Side-chain changes in a nanobody designed against an Actinomycetota nuclease

An arginine on one helix of the target, a nuclease from Actinomycetota, was the most distinctive residue of the site: four side-by-side or neighbouring loop residues of the starting nanobody converged on it. Every structure and outcome described here was computed, and none was measured in a laboratory.

Target sequence: MVSITDGDTIRVVIDGVEEPLRLIGINAPEGGECVAAAATARMAVLVAGQTVRLESDVSNRDQYDRLLRYVYVNDLFVNEILVREGLALAREYSPDTAMASVMEAAQTQAEAEGIGMWAADACGVAASGEIRVGKIRYDADGNDNNNLNDEWVEITNLGSTAVDLTGWQVKDESASHRYNFPSGFVLAAGGTARLHTGCGTDTDTFLYWCFTSSAIWNNSGDTVFILDPSGNFVDSKSY

Starting nanobody: QVQLQESGGGLVQPGGSLRLSCAASGTDLILLYMGWYRQAPGKERELVASITFFGGANYAESVEGRFTISRDNVKNTLYLQMNSLKPEDTAMYYCRDQYRGSWGQGTQVTVSS

Co-folded model of the target and the binder:
């Protein structure tokens, strides 16, 4: 028997013992986001009242003592389904990577079809404007946290009208790295702003995350996401 | 084993309407991610519409505004309402269980004057 915690975490009963379980290879949206509630509801429909089949990868439990499993119901791969329907991100955590290519393919298809979190209005009225991820500089010289401003991403307005980015966000694949644009920041038509990882003084075109003293963008690969004020994903670009 | 059976195809004049049905057995549609595909002569199968658990629909650009996908979980049936039909919509139409890759046998839609 299964109870649902959120879109990537459930509790299962195994031999009369209730166990917390984290789905391998996915990252559900954070609580309070509209897609998070949808992901939780979908998980419940898939697994509630069902006998589930659990398969491990390399690790048995995570650092929080939760079981790490791939979850199946009637040969339906629950982990993949959530990604395929745009209710979770594909997320690889070494060494548990056996199904990483399956999750990545599911996300690519969900993005291409514009479903779940990838729908322009998934979380409410989509913001107007054509805001896109531009160039990404993820490999700072010397691989040194003292050069954080050599790590940056460009945000570009491809539209014909200026866009007020109040309430917009930039994030990476993790749950913890979110940048909020300053209130009243306007990106001119055809304009580009550069968001540096380190600290500095904002201008009309240079912005500074200044979140921590460590890099945000992984040198080995990551994805830049842009979200509108309603939380809709507007664009993404992987490297 | 999932079985899918399409119906509702036929011959219709341009501007007309048809409603396709896809009856599913061997599983509950609520568990699946279903779609309608079509294949015109000499062309590859293409996705026409898909529908998520929450009823969010995705449409090919060529049919958006004219076609509506829906499902009835009680009858375990997927639908495609096709309005304002054009000769370019002439094709064999298939429903598909996108998780297992199962296809129905198809129903022919022909739009001609």
């Amino acid at each position: 028997m299964v109870s649902i915690t959120d879109g990537d975490t459930i509790r299962v009963v195994i031999d009369g013992v209730e166990e917390p379980l984290r789905l391998i290879g996915i990252n559900a949206p954070e609580g309070g986001e509209c897609v998070a509630a949808a992901a939780t509801a979908r998980m419940a429909v898939l697994v509630a009242g069902q006998t589930v089949r659990l398969e491990s990868d390399v690790s048995n439990r995570d650092q929080y003592d939760r079981l790490l499993r791939y979850v199946y119901v009637n040969d339906l791969f629950v982990n993949e389904i959530l990604v395929r329907e745009g209710l979770a991100l594909a997320r690889e955590y070494s060494p548990d990577t056996a199904m990483a290519s399956v999750m990545e393919a599911a996300q690519t298809q969900a993005e291409a079809e514009g479903i779940g979190m990838w729908a322009a209005d998934a979380c409410g009225v989509a913001a107007s404007g054509e805001i896109r991820v531009g160039k990404i500089r993820y490999d700072a010289d010397g691989n040194d946290n003292n050069n954080l401003n050599d790590e940056w991403v460009e945000i570009t307005n491809l539209g014909s009208t200026a866009v007020d980015l109040t309430g917009w966000q930039v994030k990476d694949e993790s749950a913890s790295h979110r940048y909020n644009f300053p209130s009243g920041f306007v990106l001119a038509a055809g304009g580009t702003a550069r968001l540096h990882t380190g600290c500095g003084t904002d201008t009309d075109t240079f912005l500074y995350w200044c979140f921590t003293s460590s890099a945000i963008w992984n040198n080995s690969g990551d994805t830049v996401f842009i979200l509108d004020p309603s939380g809709n994903f507007v664009d993404s670009k992987s490297y | 084993q999932v079985q899918l059976q399409e119906s509702g195809g036929g011959l219709v004049q341009p501007g007309g309407s048809l409603r396709l049905s896809c009856a599913a057995s061997g599983t509950d549609l609520i568990l699946l991610y279903m779609g309608w595909y079509r294949q015109a002569p000499g062309k590859e199968r293409e996705l026409v519409a898909s529908i998520t658990f929450f009823g969010g629909a995705n449409y090919a650009e060529s049919v958006e505004g004219r076609f509506t996908i829906s499902r009835d979980n009680v009858k375990n049936t997927l639908y495609l309402q096709m309005n304002s039909l054009k000769p370019e919509d002439t094709a064999m139409y298939y429903c598909r269980d996108q998780y297992r890759g199962s296809w129905g046998q198809g129903t022919q839609v022909t739009v001609s004057s």

That arginine, target Arg42, lay beside the nonpolar Val45 and Leu46. The site also included target Leu76, Ile81 and Ile115 and the charged Arg84, Glu85 and Glu113. Numbering runs sequentially along each chain and follows no antibody scheme. Each variant was compared with the template, the best design up to that point, and changed positions always belong to the binder.

(1) The first variant had asparagine in place of Leu31 (CDR1), tryptophan in place of Phe53 (CDR2) and threonine in place of Arg100 (CDR3). Leu31 had touched target Arg42 and Leu46, Phe53 target Arg42 and Val45, and Arg100 target Asn74 and Leu76. The variant was predicted to bind far less avidly than the template. It could not be placed reliably, and no single change could be blamed.

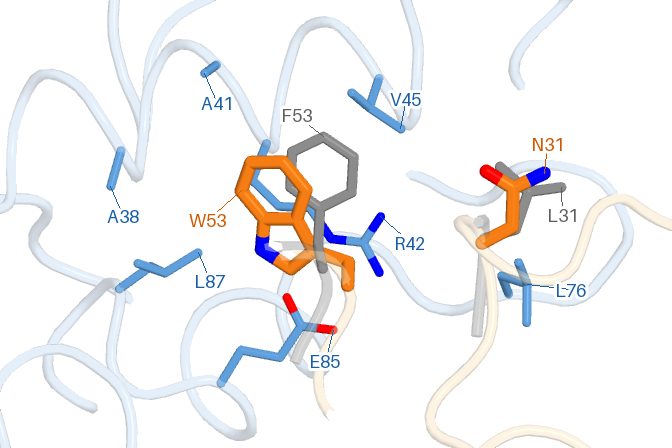
Tryptophan at 53 and asparagine at 31 near target Arg42 and Val45, with old side chains gray, new ones orange and target residues blue. In every panel, a dashed line is a polar contact in that particular model; the text goes by what most predictions agree on, which may be fewer bonds.

(2) Lysine was put in place of Leu32, aspartate in place of Ser50 and isoleucine in place of Tyr99. Leu32 had rested on target Leu76 and Ser50 had grazed target Glu113; Tyr99 had covered target Leu76 and Ile81 and hydrogen-bonded to Glu85. Predicted binding worsened sharply, with no dependable pose. Charge beside a leucine, acid beside acid and the missing hydroxyl were all plausible causes.

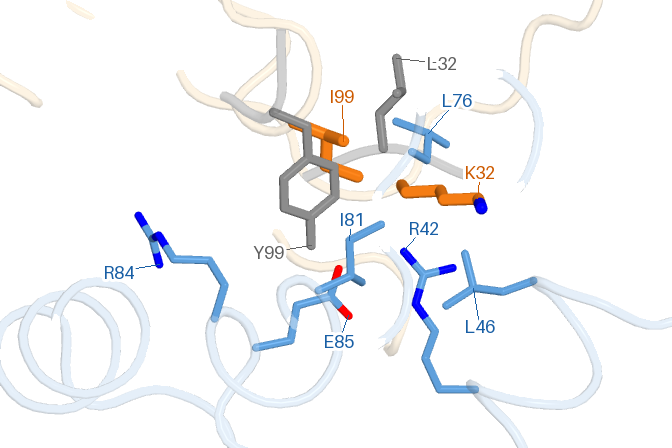
Isoleucine at 99 and lysine at 32, laid onto the template's pose near target Leu76, Ile81 and Glu85.

(3) This variant carried aspartate in place of Thr52, which had contacted target Ile115, and lysine in place of Tyr99, which had spanned target Leu76, Ile81 and Glu85. In the model it appeared to bind much less tightly. Its position was unresolved, perhaps because both changes brought charge against nonpolar surface.

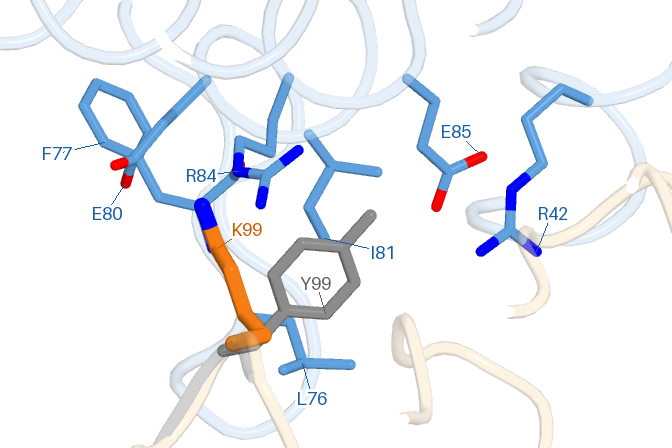
Lysine at 99, laid onto the template's pose near target Leu76, Ile81 and Glu85.

(4) Tryptophan was tested alone in place of Leu31, whose side chain had met target Leu46 and whose backbone had hydrogen-bonded to target Arg42. The change was expected to weaken binding greatly. No credible complex emerged, suggesting that the rigid indole was too large for this spot.

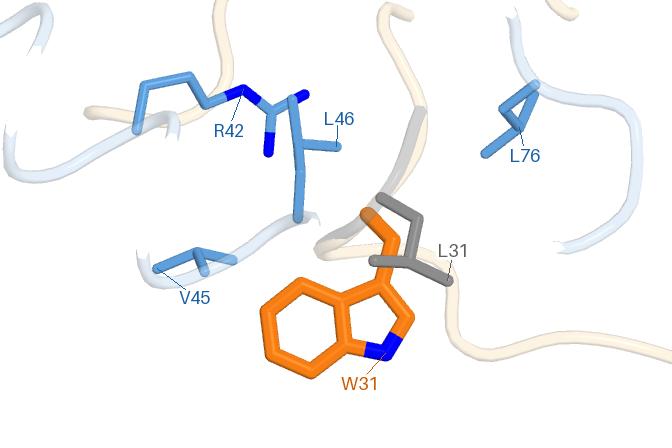
Tryptophan at 31, laid onto the template's pose near target Arg42, Val45 and Leu46.

(5) Leucine was introduced in place of Tyr33, methionine in place of Ser50 and glutamine in place of Asn58. Tyr33 had contacted target Arg84 and Ile115 and hydrogen-bonded to target Glu113, which Asn58 also touched and Ser50 only brushed. The variant was predicted to outperform the template, and replaced it. Leu33 kept only the Arg84 contact, Met50 lay against Glu113, and Gln58 reached Ile115 and hydrogen-bonded to the backbone of target Gly114. Binder Gln98 also gained a hydrogen bond to Arg84. Longer reach at 50 and 58 may have helped, but the changes were not separated.

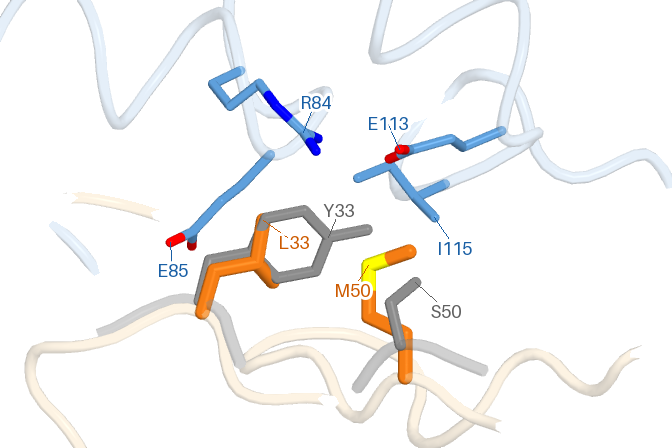
Leucine at 33 and methionine at 50 near target Arg84, Glu113 and Ile115.

(6) Proline was placed alone in CDR2, in place of Thr52, which had leaned on target Ile115. This variant was predicted to bind far more avidly and became the template. Pro52 made no persistent target contact, although binder Leu32 and Tyr99 gained contact with target Leu76. Proline restricts backbone rotation, so it may have held the loop in a suitable shape.

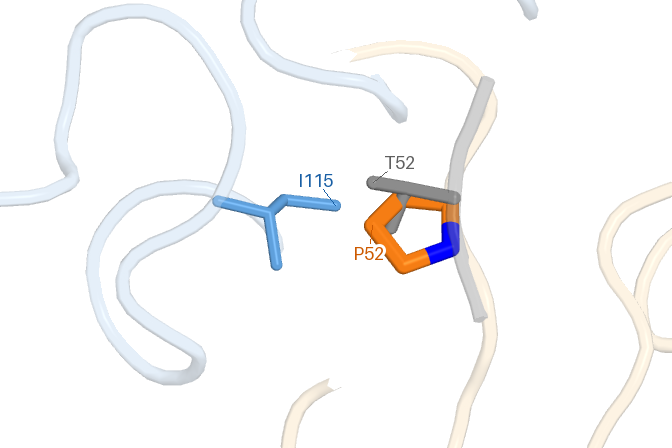
Proline at 52, shown with target Ile115.

(7) Aspartate went in place of Leu33, tyrosine in place of Met50 and leucine in place of Gln58. The old residues had touched target Arg84, Glu113 and Ile115, respectively. The computed verdict was much weaker binding, without a trustworthy pose. Aspartate could in principle pair with Arg84, but nearby target glutamates may have repelled it, and tyrosine may have crowded the patch.

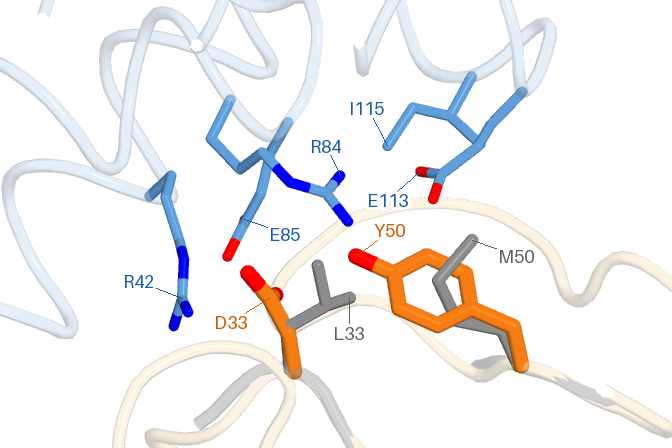
Aspartate at 33 and tyrosine at 50, laid onto the template's pose near target Arg84, Glu85 and Glu113.

(8) The next variant had proline in place of Ile30 and tryptophan in place of Tyr99. Ile30 had touched target Val45 and made a backbone hydrogen bond to Arg42; Tyr99 had contacted target Leu76, Ile81, Arg84 and Glu85. The modelled binder appeared to hold the target far less tightly and found no clear orientation. Proline may have distorted CDR1, or tryptophan may have overfilled the tyrosine's space.

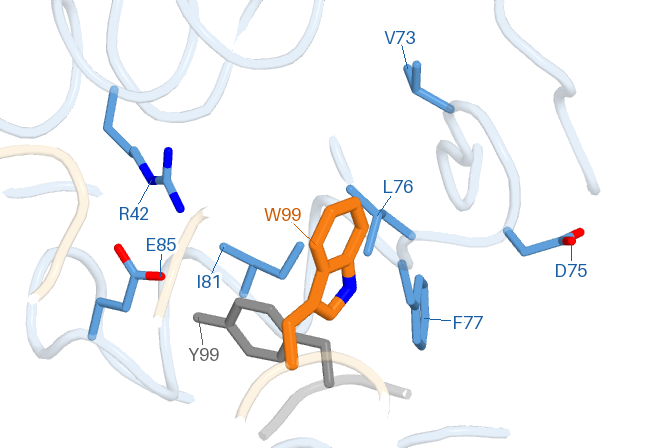
Tryptophan at 99, laid onto the template's pose near target Leu76, Ile81 and Glu85.

(9) Alanine was put in place of Leu31, proline in place of Leu33 and lysine in place of Phe53. Leu31 and Phe53 had together covered target Ala41, Arg42, Val45 and Leu46, while Leu33 had met target Arg84. The set was expected to weaken binding severely. No pose was well supported; lost nonpolar surface and a positive charge beside Arg42 could both have contributed.

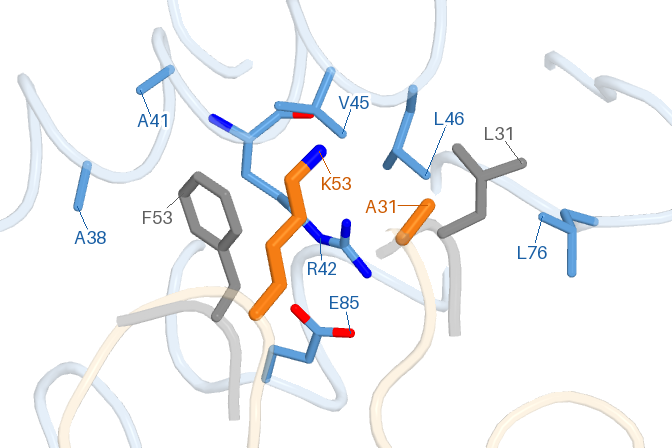
Lysine at 53 and alanine at 31, laid onto the template's pose near target Arg42, Val45 and Leu46.

(10) Glutamine was tried in place of Leu33, which had touched target Arg84, with threonine in place of Phe54, which had sat among target Cys34, Val35, Ala38, Leu87, Gly116 and Ala122. The template was predicted to remain much the better binder. The variant's placement was uncertain, possibly because a small polar residue could not fill that largely nonpolar pocket.

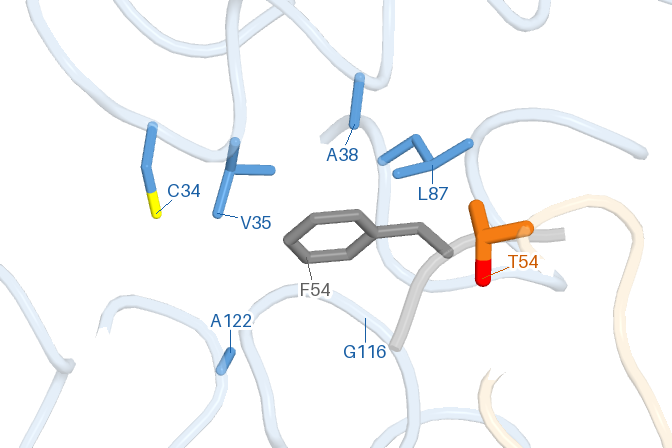
Threonine at 54, laid onto the template's pose near target Val35, Ala38 and Leu87.

(11) Methionine was introduced in place of Leu31, which had contacted target Arg42, Val45 and Leu46, and tyrosine in place of Arg100, which had hydrogen-bonded to the backbone of target Asn74. The variant was predicted to bind more avidly and became the template. Both new residues kept those interactions and added contact with target Leu76. Fuller burial of that leucine probably helped, though neither change was tested alone. Flexible methionine may have fitted where tryptophan had not.

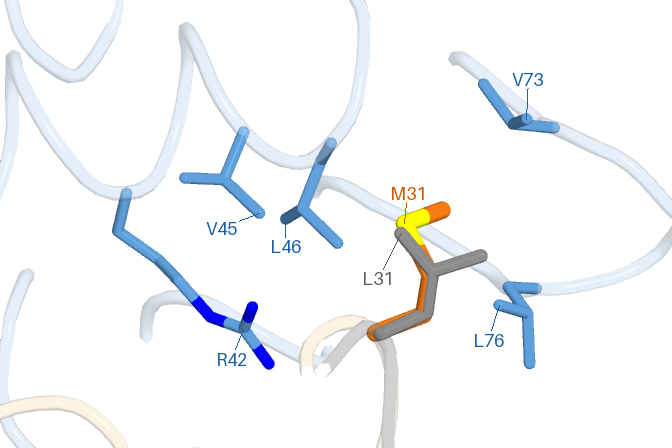
Methionine at 31 near target Arg42, Val45, Leu46 and Leu76.

(12) Tryptophan went in place of Met50, which had lain on target Glu113, and proline in place of Tyr100, which had engaged target Asn74 and Leu76. Predicted binding worsened greatly. Trp50 spread across target Arg84, Glu113 and Ile115, while binder Leu33 lost Arg84. Pro100 touched target Asp75 and gave up both earlier interactions. The broader contact at 50 apparently did not compensate, or was itself disruptive.

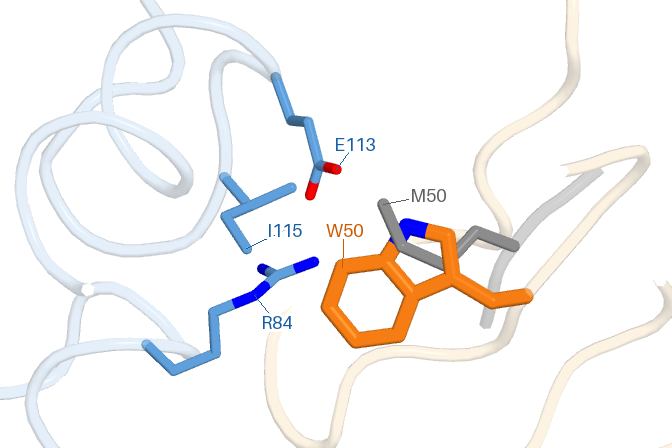
Tryptophan at 50 near target Arg84, Glu113 and Ile115.

(13) Histidine was put in place of Phe53, which had covered target Ala41, Arg42 and Val45, and valine in place of Tyr100, the partner of target Asn74 and Leu76. The modelled binder appeared to bind less tightly. His53 hydrogen-bonded to Arg42 but left Ala41 and Val45. Val100 lost the Asn74 bond and scarcely reached Leu76, which binder Leu32 also released. The new hydrogen bond seemingly did not repay these losses.

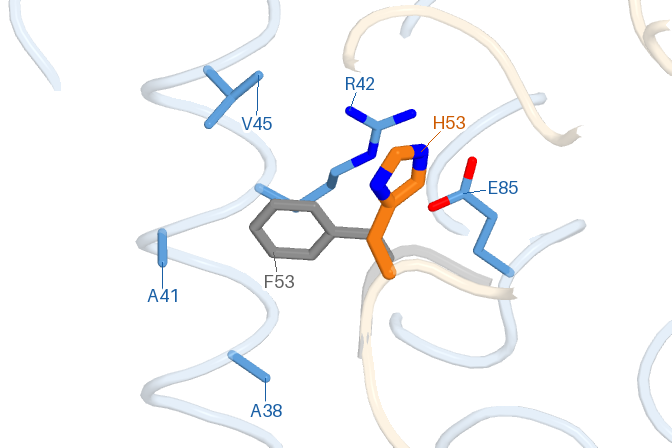
Histidine at 53 near target Ala41, Arg42 and Val45.

(14) Serine alone was tested in place of Tyr99, which had rested on target Leu76 and Ile81 and hydrogen-bonded to Glu85. The change was expected to weaken binding. Ser99 only skimmed Leu76 and reached neither of the others. A hydroxyl was evidently insufficient without the ring to position it and cover the nonpolar residues.

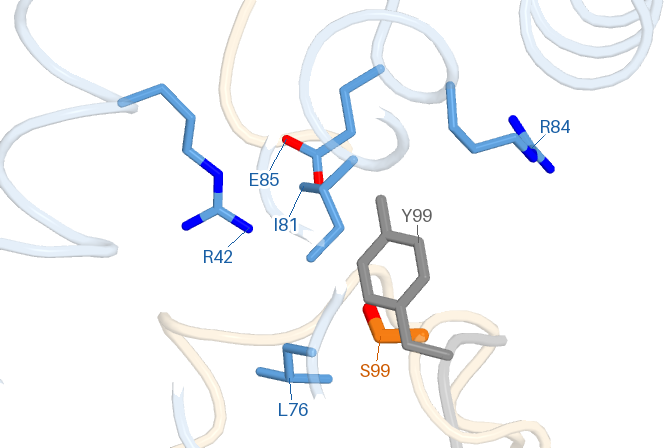
Serine at 99 near target Leu76, Ile81 and Glu85.

(15) This variant had leucine in place of Phe54, then touching target Ala38 and Leu87, and valine in place of Tyr99, which had bridged target Leu76, Ile81 and Glu85. The template was predicted to stay the better binder. Leu54 kept its pocket and touched more of the lining, but Val99 merely grazed target Glu80 and Arg84, and binder Gln98 and Tyr100 lost their hydrogen bonds. Given variant 14, position 99 was the likelier cause.

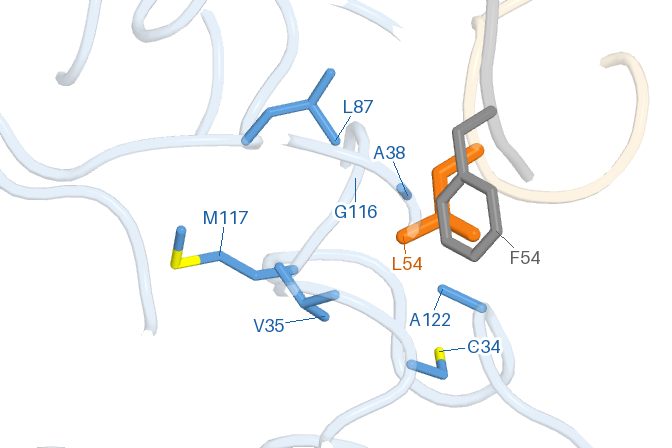
Leucine at 54 near target Val35, Ala38, Leu87 and Ala122.

(16) Tyrosine, the starting residue, was restored in place of Leu33, which had contacted target Arg84. The variant was predicted to bind about as well as the template, which was retained. Tyr33 added contact with target Ile115 and a hydrogen bond to Glu113, but binder Met50 lost Glu113 and Gln98 lost its bond to Arg84. These exchanges seemed to cancel.

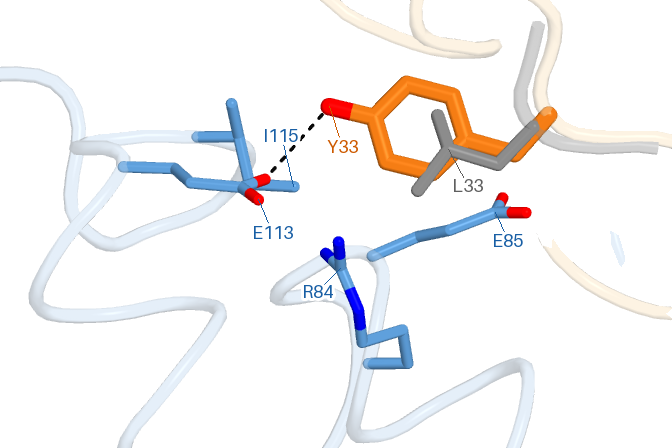
Tyrosine at 33 near target Arg84, Glu113 and Ile115.

(17) Glutamate was put in place of Gln98, which had hydrogen-bonded to target Arg84, and valine in place of Tyr99, which had engaged target Leu76, Ile81 and Glu85. The computed verdict was far weaker binding. Glu98 formed a salt bridge with Arg84 but lay close to the negatively charged target Glu113. Val99 touched Leu76 and Ile81 without bonding to Glu85. Repulsion and the missing tyrosine probably outweighed the salt bridge.

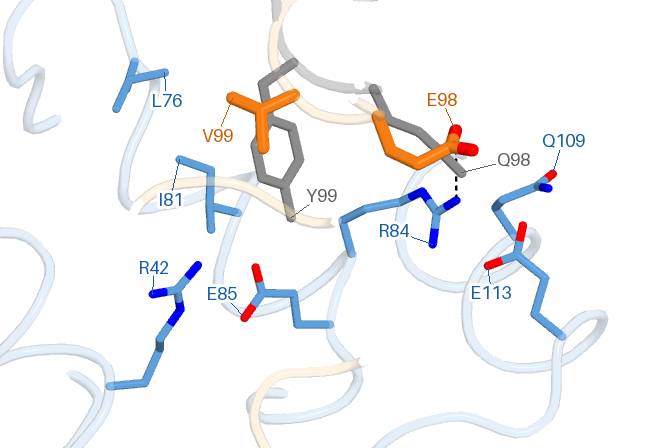
Valine at 99 and glutamate at 98 near target Arg84, Glu85 and Glu113.

The best design overall was variant 11, which carried Met31, Leu33, Met50, Pro52, Gln58 and Tyr100. It had a confidently modelled interface and was predicted to bind far better than the starting nanobody.

Final nanobody: QVQLQESGGGLVQPGGSLRLSCAASGTDLIMLLMGWYRQAPGKERELVAMIPFFGGAQYAESVEGRFTISRDNVKNTLYLQMNSLKPEDTAMYYCRDQYYGSWGQGTQVTVSS

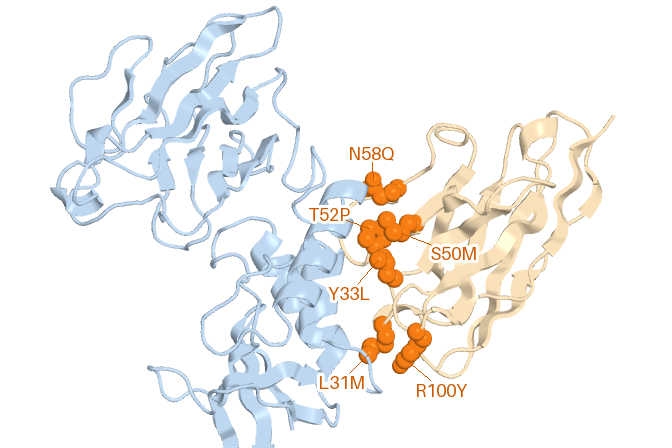
The final complex, with the target pale blue, the binder pale orange and side chains that differ from the start as orange spheres.

Taken together, the predictions favored uncharged, largely nonpolar side chains across this site. Binder Ile30, Met31 and Phe53 covered the target helix around Arg42 and Val45, with backbone hydrogen bonds from positions 30 and 31, and Phe54 supplied hydrophobic bulk against target Ala38 and Leu87. Target Leu76 was best enclosed by binder Met31, Leu32, Tyr99 and Tyr100. Position 99 favored tyrosine, which combined nonpolar contact with a hydrogen bond to target Glu85; every variant that replaced it fared worse.

Near target Arg84, Glu113 and Ile115, the predictions favored leucine or tyrosine at binder position 33, methionine at 50 and glutamine at 58 and 98, with proline at 52 probably shaping CDR2. They disfavored tryptophan at 31 and serine at 99. On the weaker evidence of combined changes, they also disfavored new charges, large rings at 50, small or polar residues at 53, threonine at 54, and proline at 30, 33 or 100.